A DNA-binding protein is an awkward thing for a nanobody to grip. The target here is the bacterial methylated-DNA-[protein]-cysteine S-methyltransferase DNA binding domain-containing protein, and the patch in question mixes chemistries at close quarters. A helix offers an acid, a base, a small polar serine and a greasy isoleucine within a few residues. Around it lie a second helix with an exposed methionine and loops rich in proline, arginine and lysine. A binder has to bury the greasy parts without stranding the charged ones.

Everything below, structures and outcomes alike, comes from computer prediction rather than measurement, and real binding may differ.

Target sequence: MSFSSAVIDIVRSIPRGSVASYGQIAIMAGNPRGARGVVWILRSSSRKYDLPWHRVLRVDGCIALRSGDGREEQISLLEAEGVPAPAGRVDMLTYRWNPRKMQNS

Starting nanobody sequence: EVQLVESGGGLVQAGGSLRLFCAASGFTFSDAILAWLRQAPGKRREWVALILIGGTTFYADSVKDRFTISRDNAKNTVSLQMNSLKPEDTAIYFCARTTPSSDWLWGQGTQVTVSS

Predicted starting complex, target first:
Amino acid sequence: MSFSSAVIDIVRSIPRGSVASYGQIAIMAGNPRGARGVVWILRSSSRKYDLPWHRVLRVDGCIALRSGDGREEQISLLEAEGVPAPAGRVDMLTYRWNPRKMQNS
Amino acid sequence: EVQLVESGGGLVQAGGSLRLFCAASGFTFSDAILAWLRQAPGKRREWVALILIGGTTFYADSVKDRFTISRDNAKNTVSLQMNSLKPEDTAIYFCARTTPSSDWLWGQGTQVTVSS
């Protein structure tokens, strides 16, 4: 599976109400140094594949997009999913996706 | 109703192989993330393998390179090929699913016993 295909698959799989960082996705896709590649793939492919691009942030929880370039839309989409993003920052300790974490029963 | 039914468990010698199967119904299989978990006697249930919607796979370090998860969207099945089995792999193995909009659900499990 190519890096691009893995990135698309991982991003599609992020649960509603959770977020992931560009670096986290790069590691999961098999290239720990590929965070800039993730940014590029999301920029070029999100509309085409209907990806939940709004669930992807910087590792510090800050939205990378600038005002007028999707930042306000990303905040709105996150808050609609119950993920607060005051001043464009998400609490990654609370909302970062951990796909290995499953509830005990 | 969502159902996950595991099969293929049994008794096997150390170094041997088994293949587990999970038949799924009651949800759109191609939209689901699928996993195998296991629970050894007296231990917490632990994650074993994960396969995403598009087929990307992840493994616990303890099973990496020995176990292979795969999915067949045409048959609504997920499977776990287990090679080079060790006594510490002895557990009840559970098939599980989630989606981006729903919680994990898992089946009743199948027993795998690896004798030394």
């Amino acid at each position: 599976m190519s890096f691009s295909s893995a990135v698309i698959d991982i991003v599609r799989s992020i649960p509603r109400g959770s977020v992931a960082s560009y670096g986290q996705i790069a590691i999961m896709a098999g290239n720990p140094r590929g965070a800039r590649g993730v940014v590029w793939i999301l920029r070029s492919s999100s509309r085409k594949y209907d990806l939940p691009w709004h669930r992807v942030l910087r590792v510090d929880g800050c939205i990378a997009l600038r005002s007028g370039d999707g930042r306000e839309e990303q905040i709105s989409l996150l808050e609609a999913e119950g993920v607060p993003a005051p001043a464009g920052r998400v609490d990654m300790l609370t909302y970062r996706w951990n796909p290995r974490k499953m509830q005990n029963s | 109703e969502v159902q996950l039914v595991e099969s293929g468990g049994g008794l096997v010698q150390a170094g041997g192989s088994l293949r587990l199967f999970c038949a799924a119904s009651g949800f759109t299989f191609s939209d689901a993330i699928l996993a195998w978990l296991r629970q050894a006697p007296g231990k917490r249930r632990e994650w074993v393998a994960l396969i995403l919607i598009g087929g990307t796979t992840f493994y616990a370090d303890s099973v990496k390179d020995r176990f292979t998860i795969s999915r067949d969207n045409a048959k609504n099945t997920v499977s776990l090929q287990m090679n080079s089995l060790k006594p510490e792999d002895t557990a009840i193995y559970f098939c599980a699913r989630t989606t981006p909009s729903s919680d994990w659900l898992w089946g009743q499990g199948t027993q795998v016993t690896v004798s030394s």

Numbering simply runs along each chain, not by an antibody scheme. In the starting model, the second binding loop (CDR2) does much of the work. L52 sits against the target's D9, I10 and S13, while the backbones of G54, G55 and T56 hydrogen-bond to D9. F58 covers the target's I10 and M28. From the third loop (CDR3), P100 meets S13 and R16, and W104 reaches M102. Framework residues L37, W47 and W106 complete the contact surface. Each mutant below is compared with the best design so far, the parent.

The first mutant carries L52G and P100D. In the parent, L52 fills the space by D9, I10 and S13, and P100 touches S13 while sharing a backbone-to-backbone hydrogen bond with R16. Together, L52G and P100D appear severely detrimental to predicted binding, and the parent stays. The model gives no trustworthy placement for the pair, so there are no new contacts to read. Losing leucine's greasy side chain is a likely contributor, but the two changes can't be separated here.

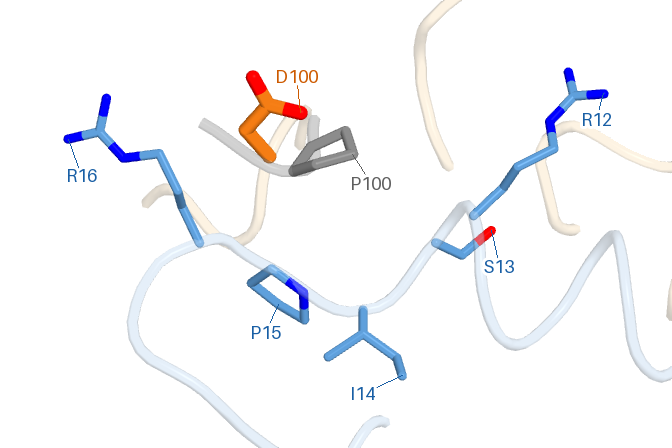
P100D laid onto the parent's pose, near target residues R12, S13, P15 and R16, with the old side chain gray, the new one orange and the target blue. Throughout, dashed lines are the polar contacts of just the one model drawn; the discussion ignores those that don't recur across predictions.

The next mutant combines F58Y in CDR2 with D103L in CDR3. F58 lies against the target's I10 and M28; D103 has no steady contact. If F58Y and D103L are applied to the binder, binding is predicted to go up, and this mutant becomes the parent. The Y58 side chain now hydrogen-bonds to the backbone of M28 while resting on M28 and R100. L103 still has no steady partner. Elsewhere, I53 gains a backbone bond to S13, S102 bonds to S18 and T56 meets M1, though P100 loses its bond to R16. Tyrosine plausibly helps by adding a polar group to an aromatic ring, but the mutations arrive together and the credit stays shared.

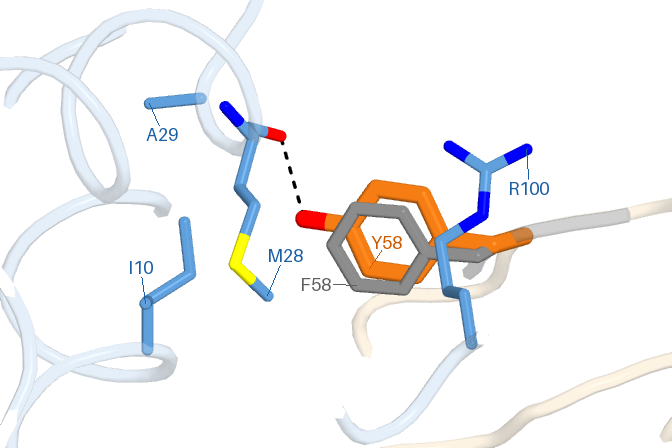
F58Y beside target residues I10, M28, A29 and R100.

I33P and I53N come next. I33, in the first binding loop (CDR1), sits against the target's S13. I53 touches R12 and S13 and holds S13 through its backbone. I33P with I53N, when compared with the parent, produces looser predicted binding, so neither is kept. P33 still meets S13, and N53 keeps both its backbone bond and its contact with S13, but the contact with R12 is gone. Asparagine's smaller greasy surface may be part of the reason.

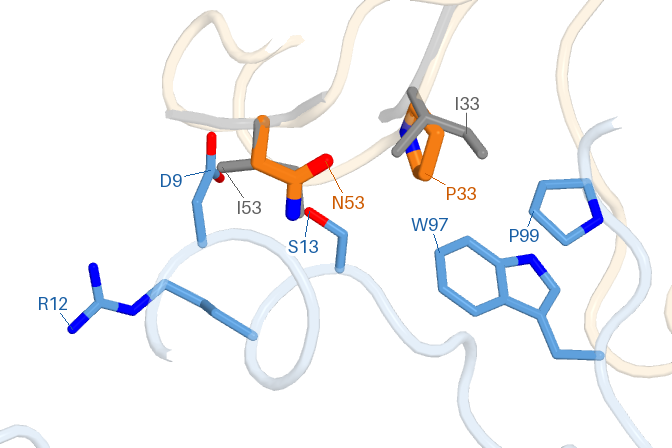
I33P and I53N near target residues D9, R12, S13, W97 and P99.

Another mutant pairs L52G with W104F. L52 keeps its place by D9, I10 and S13, and W104 rests on the target's P99 and M102. The combination appears strongly detrimental to binding in the prediction, and the parent is unchanged. Again the model offers no reliable pose. Glycine leaves nothing to cover I10, which may matter, but this mutant can't say how phenylalanine alone would fare at 104.

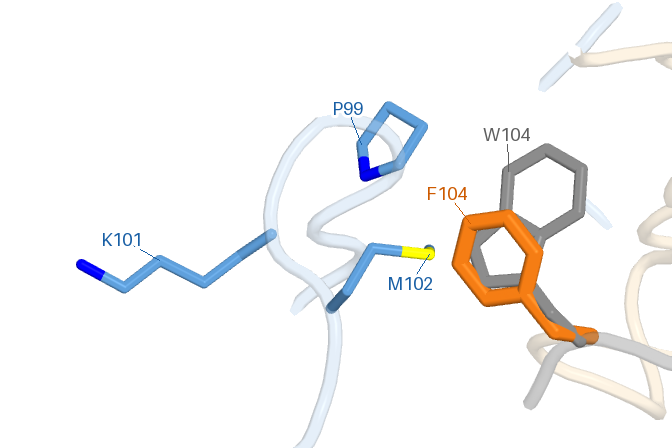
W104F laid onto the parent's pose, near target residues P99, K101 and M102.

L52H and S102Q follow. Here position 52 receives a polar ring instead of losing its side chain, and S102, which hydrogen-bonds to the target's S18, becomes a longer amide. If L52H and S102Q are applied to the binder, predicted binding will go down sharply; both are dropped. With no dependable pose, the contacts can't explain the fall, and the pair leaves the blame undivided.

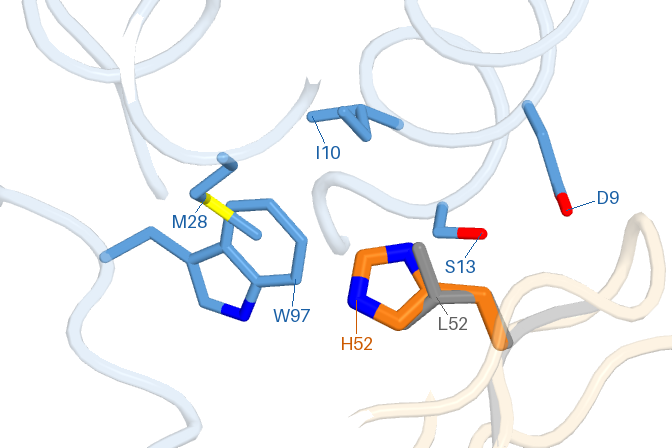
L52H laid onto the parent's pose, near target residues D9, I10, S13, M28 and W97.

G54R is a single change in CDR2. G54 has no side chain and meets the target through a backbone hydrogen bond to D9. G54R in the binder, when compared with the parent, produces much looser predicted binding, and G54 stays. Yet R54 keeps the backbone bond and adds side-chain contact with D9, an acid that might be expected to welcome a positive charge. The listed contacts don't explain the loss.

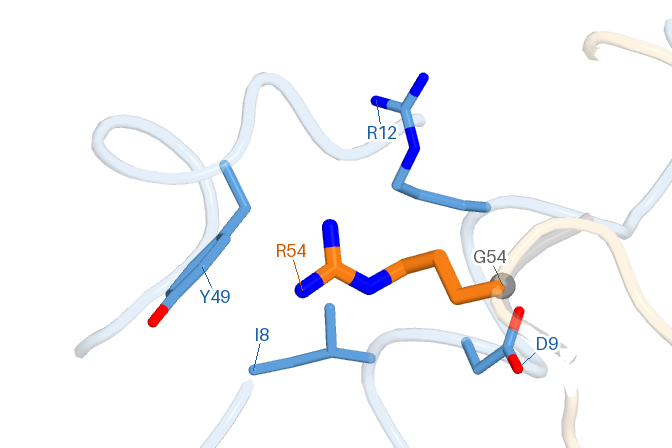
G54R near target residues I8, D9, R12 and Y49.

L52H now appears by itself, replacing the leucine that touches D9, I10 and S13. Alone, L52H appears severely detrimental to predicted binding, and the parent keeps its leucine. No reliable pose emerges. This mutant shows that histidine at 52 is enough to produce a large predicted loss without help from a second mutation. A more polar side chain probably suits the greasy I10 poorly.

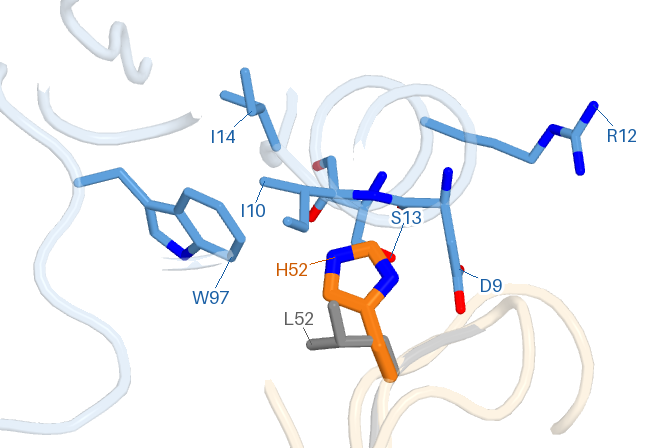
L52H laid onto the parent's pose, near target residues D9, I10, R12, S13, I14 and W97.

G54T and S102V form the next pair. The first adds a small branched side chain where G54's backbone holds D9; the second swaps S102's hydroxyl, bonded to S18, for a greasy group. If G54T and S102V are applied to the binder, binding is predicted to drop steeply, and the parent carries on. The pose is too uncertain to show replacement contacts. Valine's side chain can't hydrogen-bond to S18, a plausible cost, though G54T may contribute too.

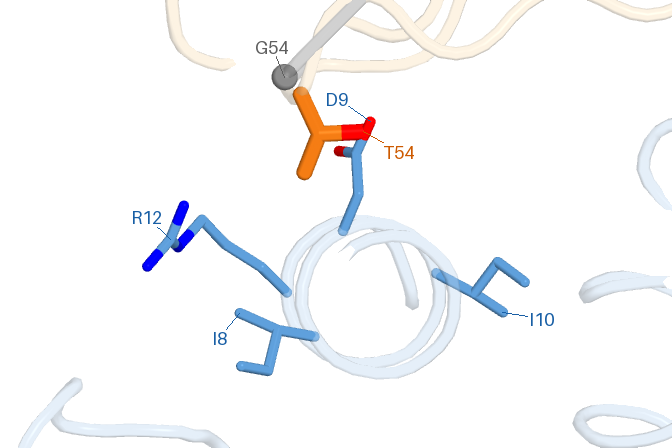
G54T laid onto the parent's pose, near target residues I8, D9, I10 and R12.

In the following mutant, G55M meets Y58R. G55 offers D9 a backbone hydrogen bond; Y58 bonds to the M28 backbone and rests on M28 and R100. G55M with Y58R, when compared with the parent, produces far looser predicted binding, and both are discarded. The model doesn't settle on a pose. Arginine at 58 would bring a positive charge toward the target's R100, so repulsion is a reasonable suspicion, but G55M is not cleared.

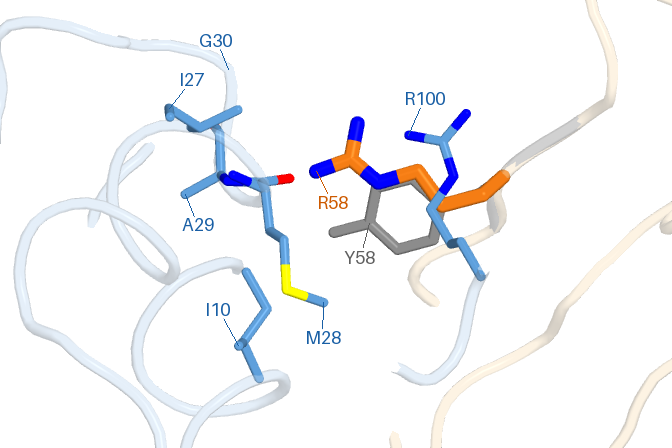
Y58R laid onto the parent's pose, near target residues I10, I27, M28, A29 and R100.

G55Y and S101N are tried together. G55 again supplies its backbone bond to D9, and S101 in CDR3 has no steady contact. The combination appears beneficial to predicted binding and becomes the new parent. Y55 retains the backbone bond, while N101 forms a backbone-to-backbone hydrogen bond with R16. The binder's L103 now rests on N104 and S105, and W104 gains a backbone bond to the target's Q103; T56 loses its side-chain packing against D9. The extra CDR3 contacts may help, but the two mutations are not separated.

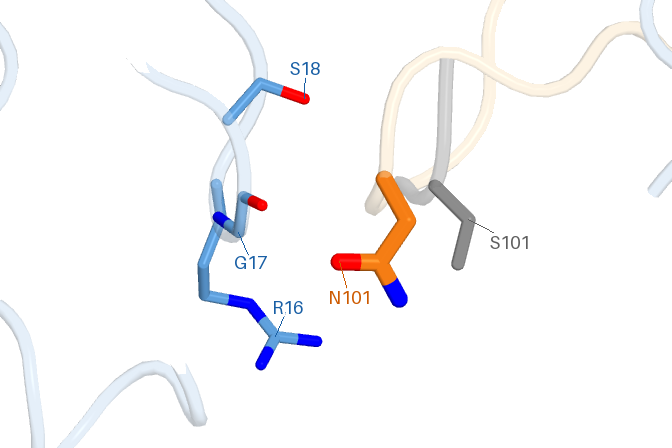
S101N near target residues R16, G17 and S18.

Y55V tests the newly introduced tyrosine, whose listed contact is its backbone bond to D9. If Y55V is applied to the binder, binding is predicted to go down, and Y55 remains. V55 makes the same backbone bond. The side chain evidently matters to the prediction, but the contacts don't show why.

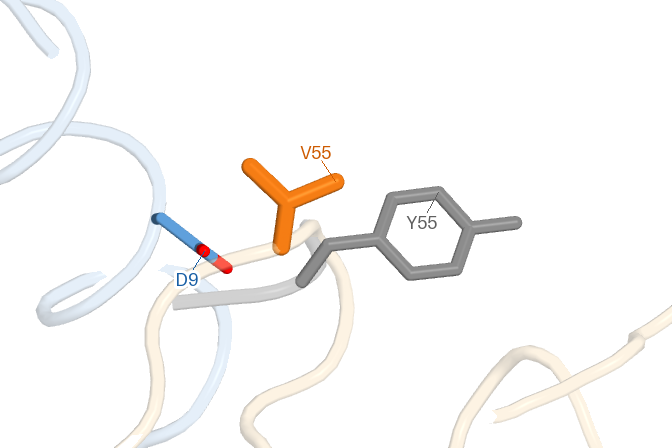
Y55V beside target residue D9.

G54R returns, this time with Y58F. G54 holds D9 by its backbone, and Y58 bonds to the backbone of M28 while covering its side chain. G54R with Y58F, when compared with the parent, produces much looser predicted binding, so the parent stands. R54 keeps the bond to D9 and touches that residue, but now lies close to R12, where like charges should repel. F58 still covers M28 but loses the hydrogen bond, and W104 no longer meets P99. How much each change costs is unclear.

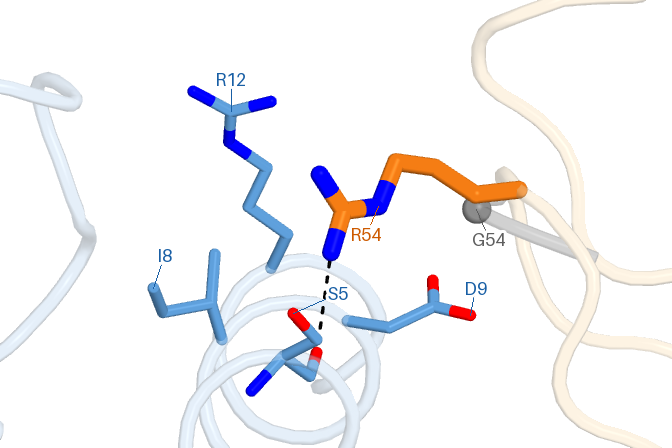
G54R near target residues S5, I8, D9 and R12.

T98Q alters the start of CDR3 alone. T98 makes only glancing contact with the target's P15. T98Q appears beneficial to predicted binding, and it is carried forward. Q98 hydrogen-bonds to the target's W97, a likely reason for the gain, since its longer amide side chain offers more polar reach. There is a price: L103 leaves S105, and W104 gives up backbone bonds to Q103 and S105.

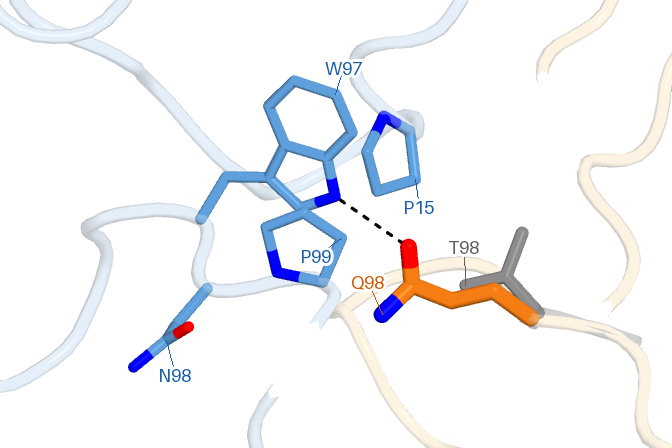
T98Q near target residues P15, W97, N98 and P99.

Q98V then replaces that glutamine, and its hydrogen bond to W97, with a short greasy side chain. If Q98V is applied to the binder, predicted binding will go down by a large margin; Q98 stays. V98 only brushes P99. P100 moves onto P15 and framework residue R45 onto M102, but I53, N101 and S102 lose their respective hydrogen bonds to S13, R16 and S18. Valine's side chain can't hydrogen-bond, which fits the loss at W97.

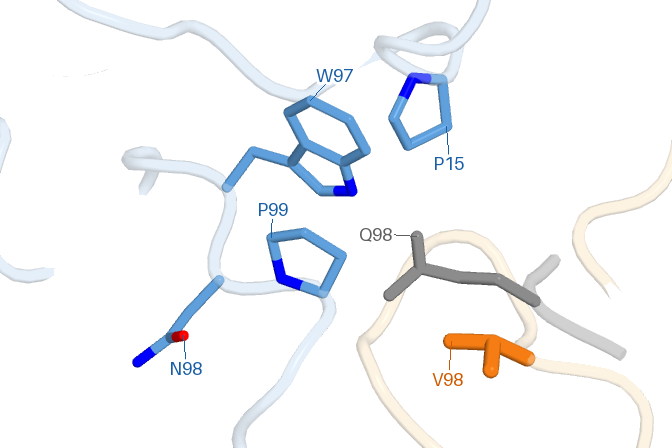
Q98V near target residues P15, W97, N98 and P99.

Y58N and N101D come as a pair. Y58 combines its bond to the M28 backbone with contact against M28 and R100, and N101 shares a backbone-to-backbone bond with R16. Y58N with N101D, when compared with the parent, produces far looser predicted binding, and neither survives. N58 still bonds to the M28 backbone and adds a hydrogen bond to R100, but it lacks tyrosine's ring to cover M28. D101 has no steady contact, and I53 loses its hold on S13. The missing aromatic surface may matter, alongside the loss at 101.

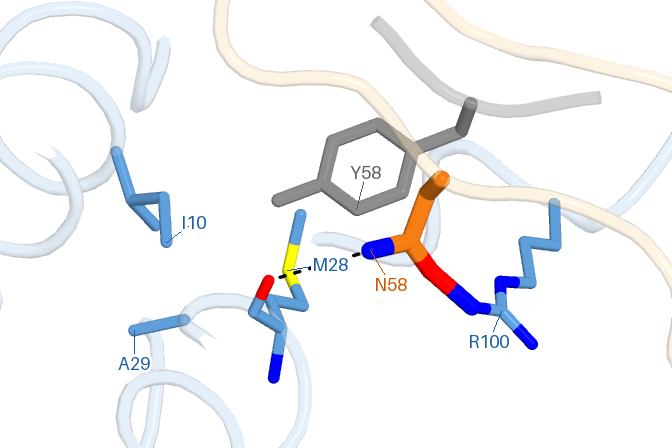
Y58N near target residues I10, M28, A29 and R100.

G54Y and Y55G effectively slide the tyrosine back one position. In the parent, both residues hold D9 through their backbones. The pair appears inconsequential for predicted binding, so the parent is kept. Y54 lies across I8, D9 and R12, and both backbone bonds to D9 persist. The binder's D31 also gains a salt bridge with R12. These additions may offset the loss of Y55, but the prediction shows no net advantage.

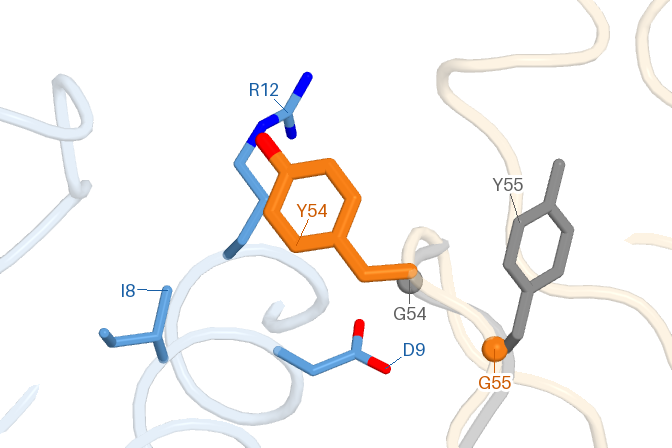
G54Y and Y55G near target residues I8, D9 and R12.

L52G now stands alone, taking away the side chain that meets D9, I10 and S13. If L52G is applied to the binder, binding is predicted to fall dramatically, and L52 remains. No reliable pose results. As glycine has no side chain to cover I10, lost greasy contact is the simplest inference.

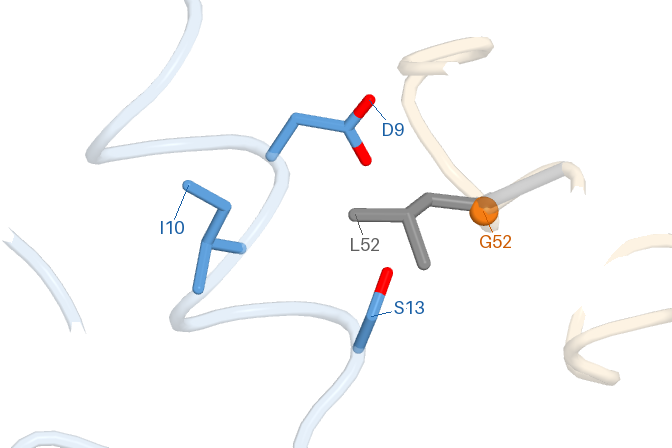
L52G laid onto the parent's pose, near target residues D9, I10 and S13.

I33Q joins S102I in another double mutant. I33 rests on S13, and S102 hydrogen-bonds to S18. I33Q with S102I, when compared with the parent, produces much looser predicted binding, and both are rejected. Q33 keeps touching S13 and adds a hydrogen bond to its backbone. I102 instead turns to P15, its greasy side chain unable to replace serine's hydrogen bond. N101 also loses R16, and W104 loses M102. The pair doesn't reveal which mutation does more harm.

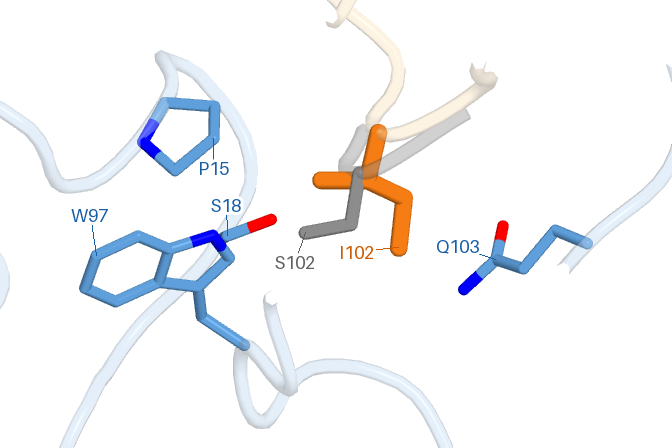
S102I near target residues P15, S18, W97 and Q103.

S102P changes the same serine by itself, again removing the residue that bonds to S18. S102P appears detrimental to predicted binding, and the parent keeps S102. P102 rests on the target's Q103 instead. W104 also gains contacts with Q103 but leaves P99, and N101 loses its bond to R16. Proline has no side-chain hydroxyl to offer S18, a likely part of the cost.

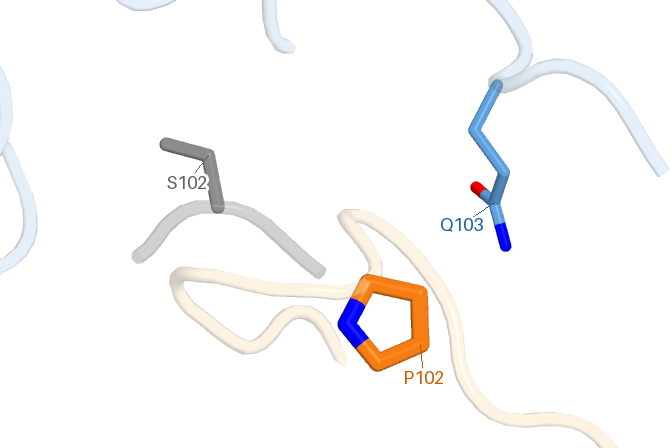
S102P, with the parent binder laid onto the mutant's pose, beside target residue Q103.

The best design is therefore the parent that gained T98Q. It carries F58Y, D103L, G55Y, S101N and T98Q, and is predicted to bind far better than the starting nanobody.

Final nanobody sequence: EVQLVESGGGLVQAGGSLRLFCAASGFTFSDAILAWLRQAPGKRREWVALILIGYTTYYADSVKDRFTISRDNAKNTVSLQMNSLKPEDTAIYFCARQTPNSLWLWGQGTQVTVSS

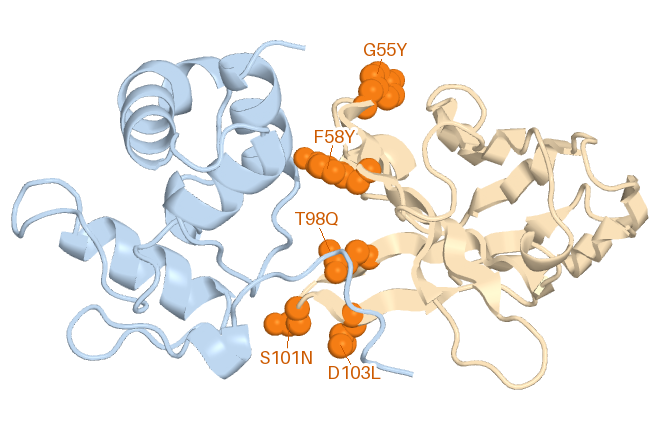
The whole final complex, with the target pale blue, the binder pale orange and the side chains that differ from the start shown as orange spheres.

What does this target want from a binder? The predictions favor a greasy anchor at 52: leucine covers I10 between D9 and S13, while glycine and histidine each bring a large predicted loss on their own. At 58, they favor an aromatic ring that can also hydrogen-bond, as tyrosine does with M28. Phenylalanine, arginine and asparagine fare worse there, but always alongside another mutation.

Around D9, backbone hydrogen bonds from 54, 55 and 56 recur. Glycine at 54 is a sound choice and arginine one to avoid; tyrosine is tolerated there when 55 returns to glycine. With glycine at 54, tyrosine at 55 is favored over valine, for reasons the contacts leave open.

In CDR3, position 98 calls for a side chain that can hydrogen-bond to W97: glutamine is favored over both threonine and valine. Serine at 102 suits S18, and proline alone weakens the prediction. Glutamine, valine and isoleucine there appear only in losing pairs. Asparagine at 101 accompanies a gain and links to R16 by its backbone, but its own share is unknown.

Isoleucines at 33 and 53 look worth keeping, on evidence from double mutants only. W104 covers P99 and M102, but its one replacement came with a harmful change at 52, so its importance remains untested. The same doubt hangs over P100. The framework contacts of L37, W47 and W106 were never varied. Overall, the predictions favor keeping the greasy anchor, matching polar groups with hydrogen-bonding side chains, and keeping added positive charge away from R12 and R100.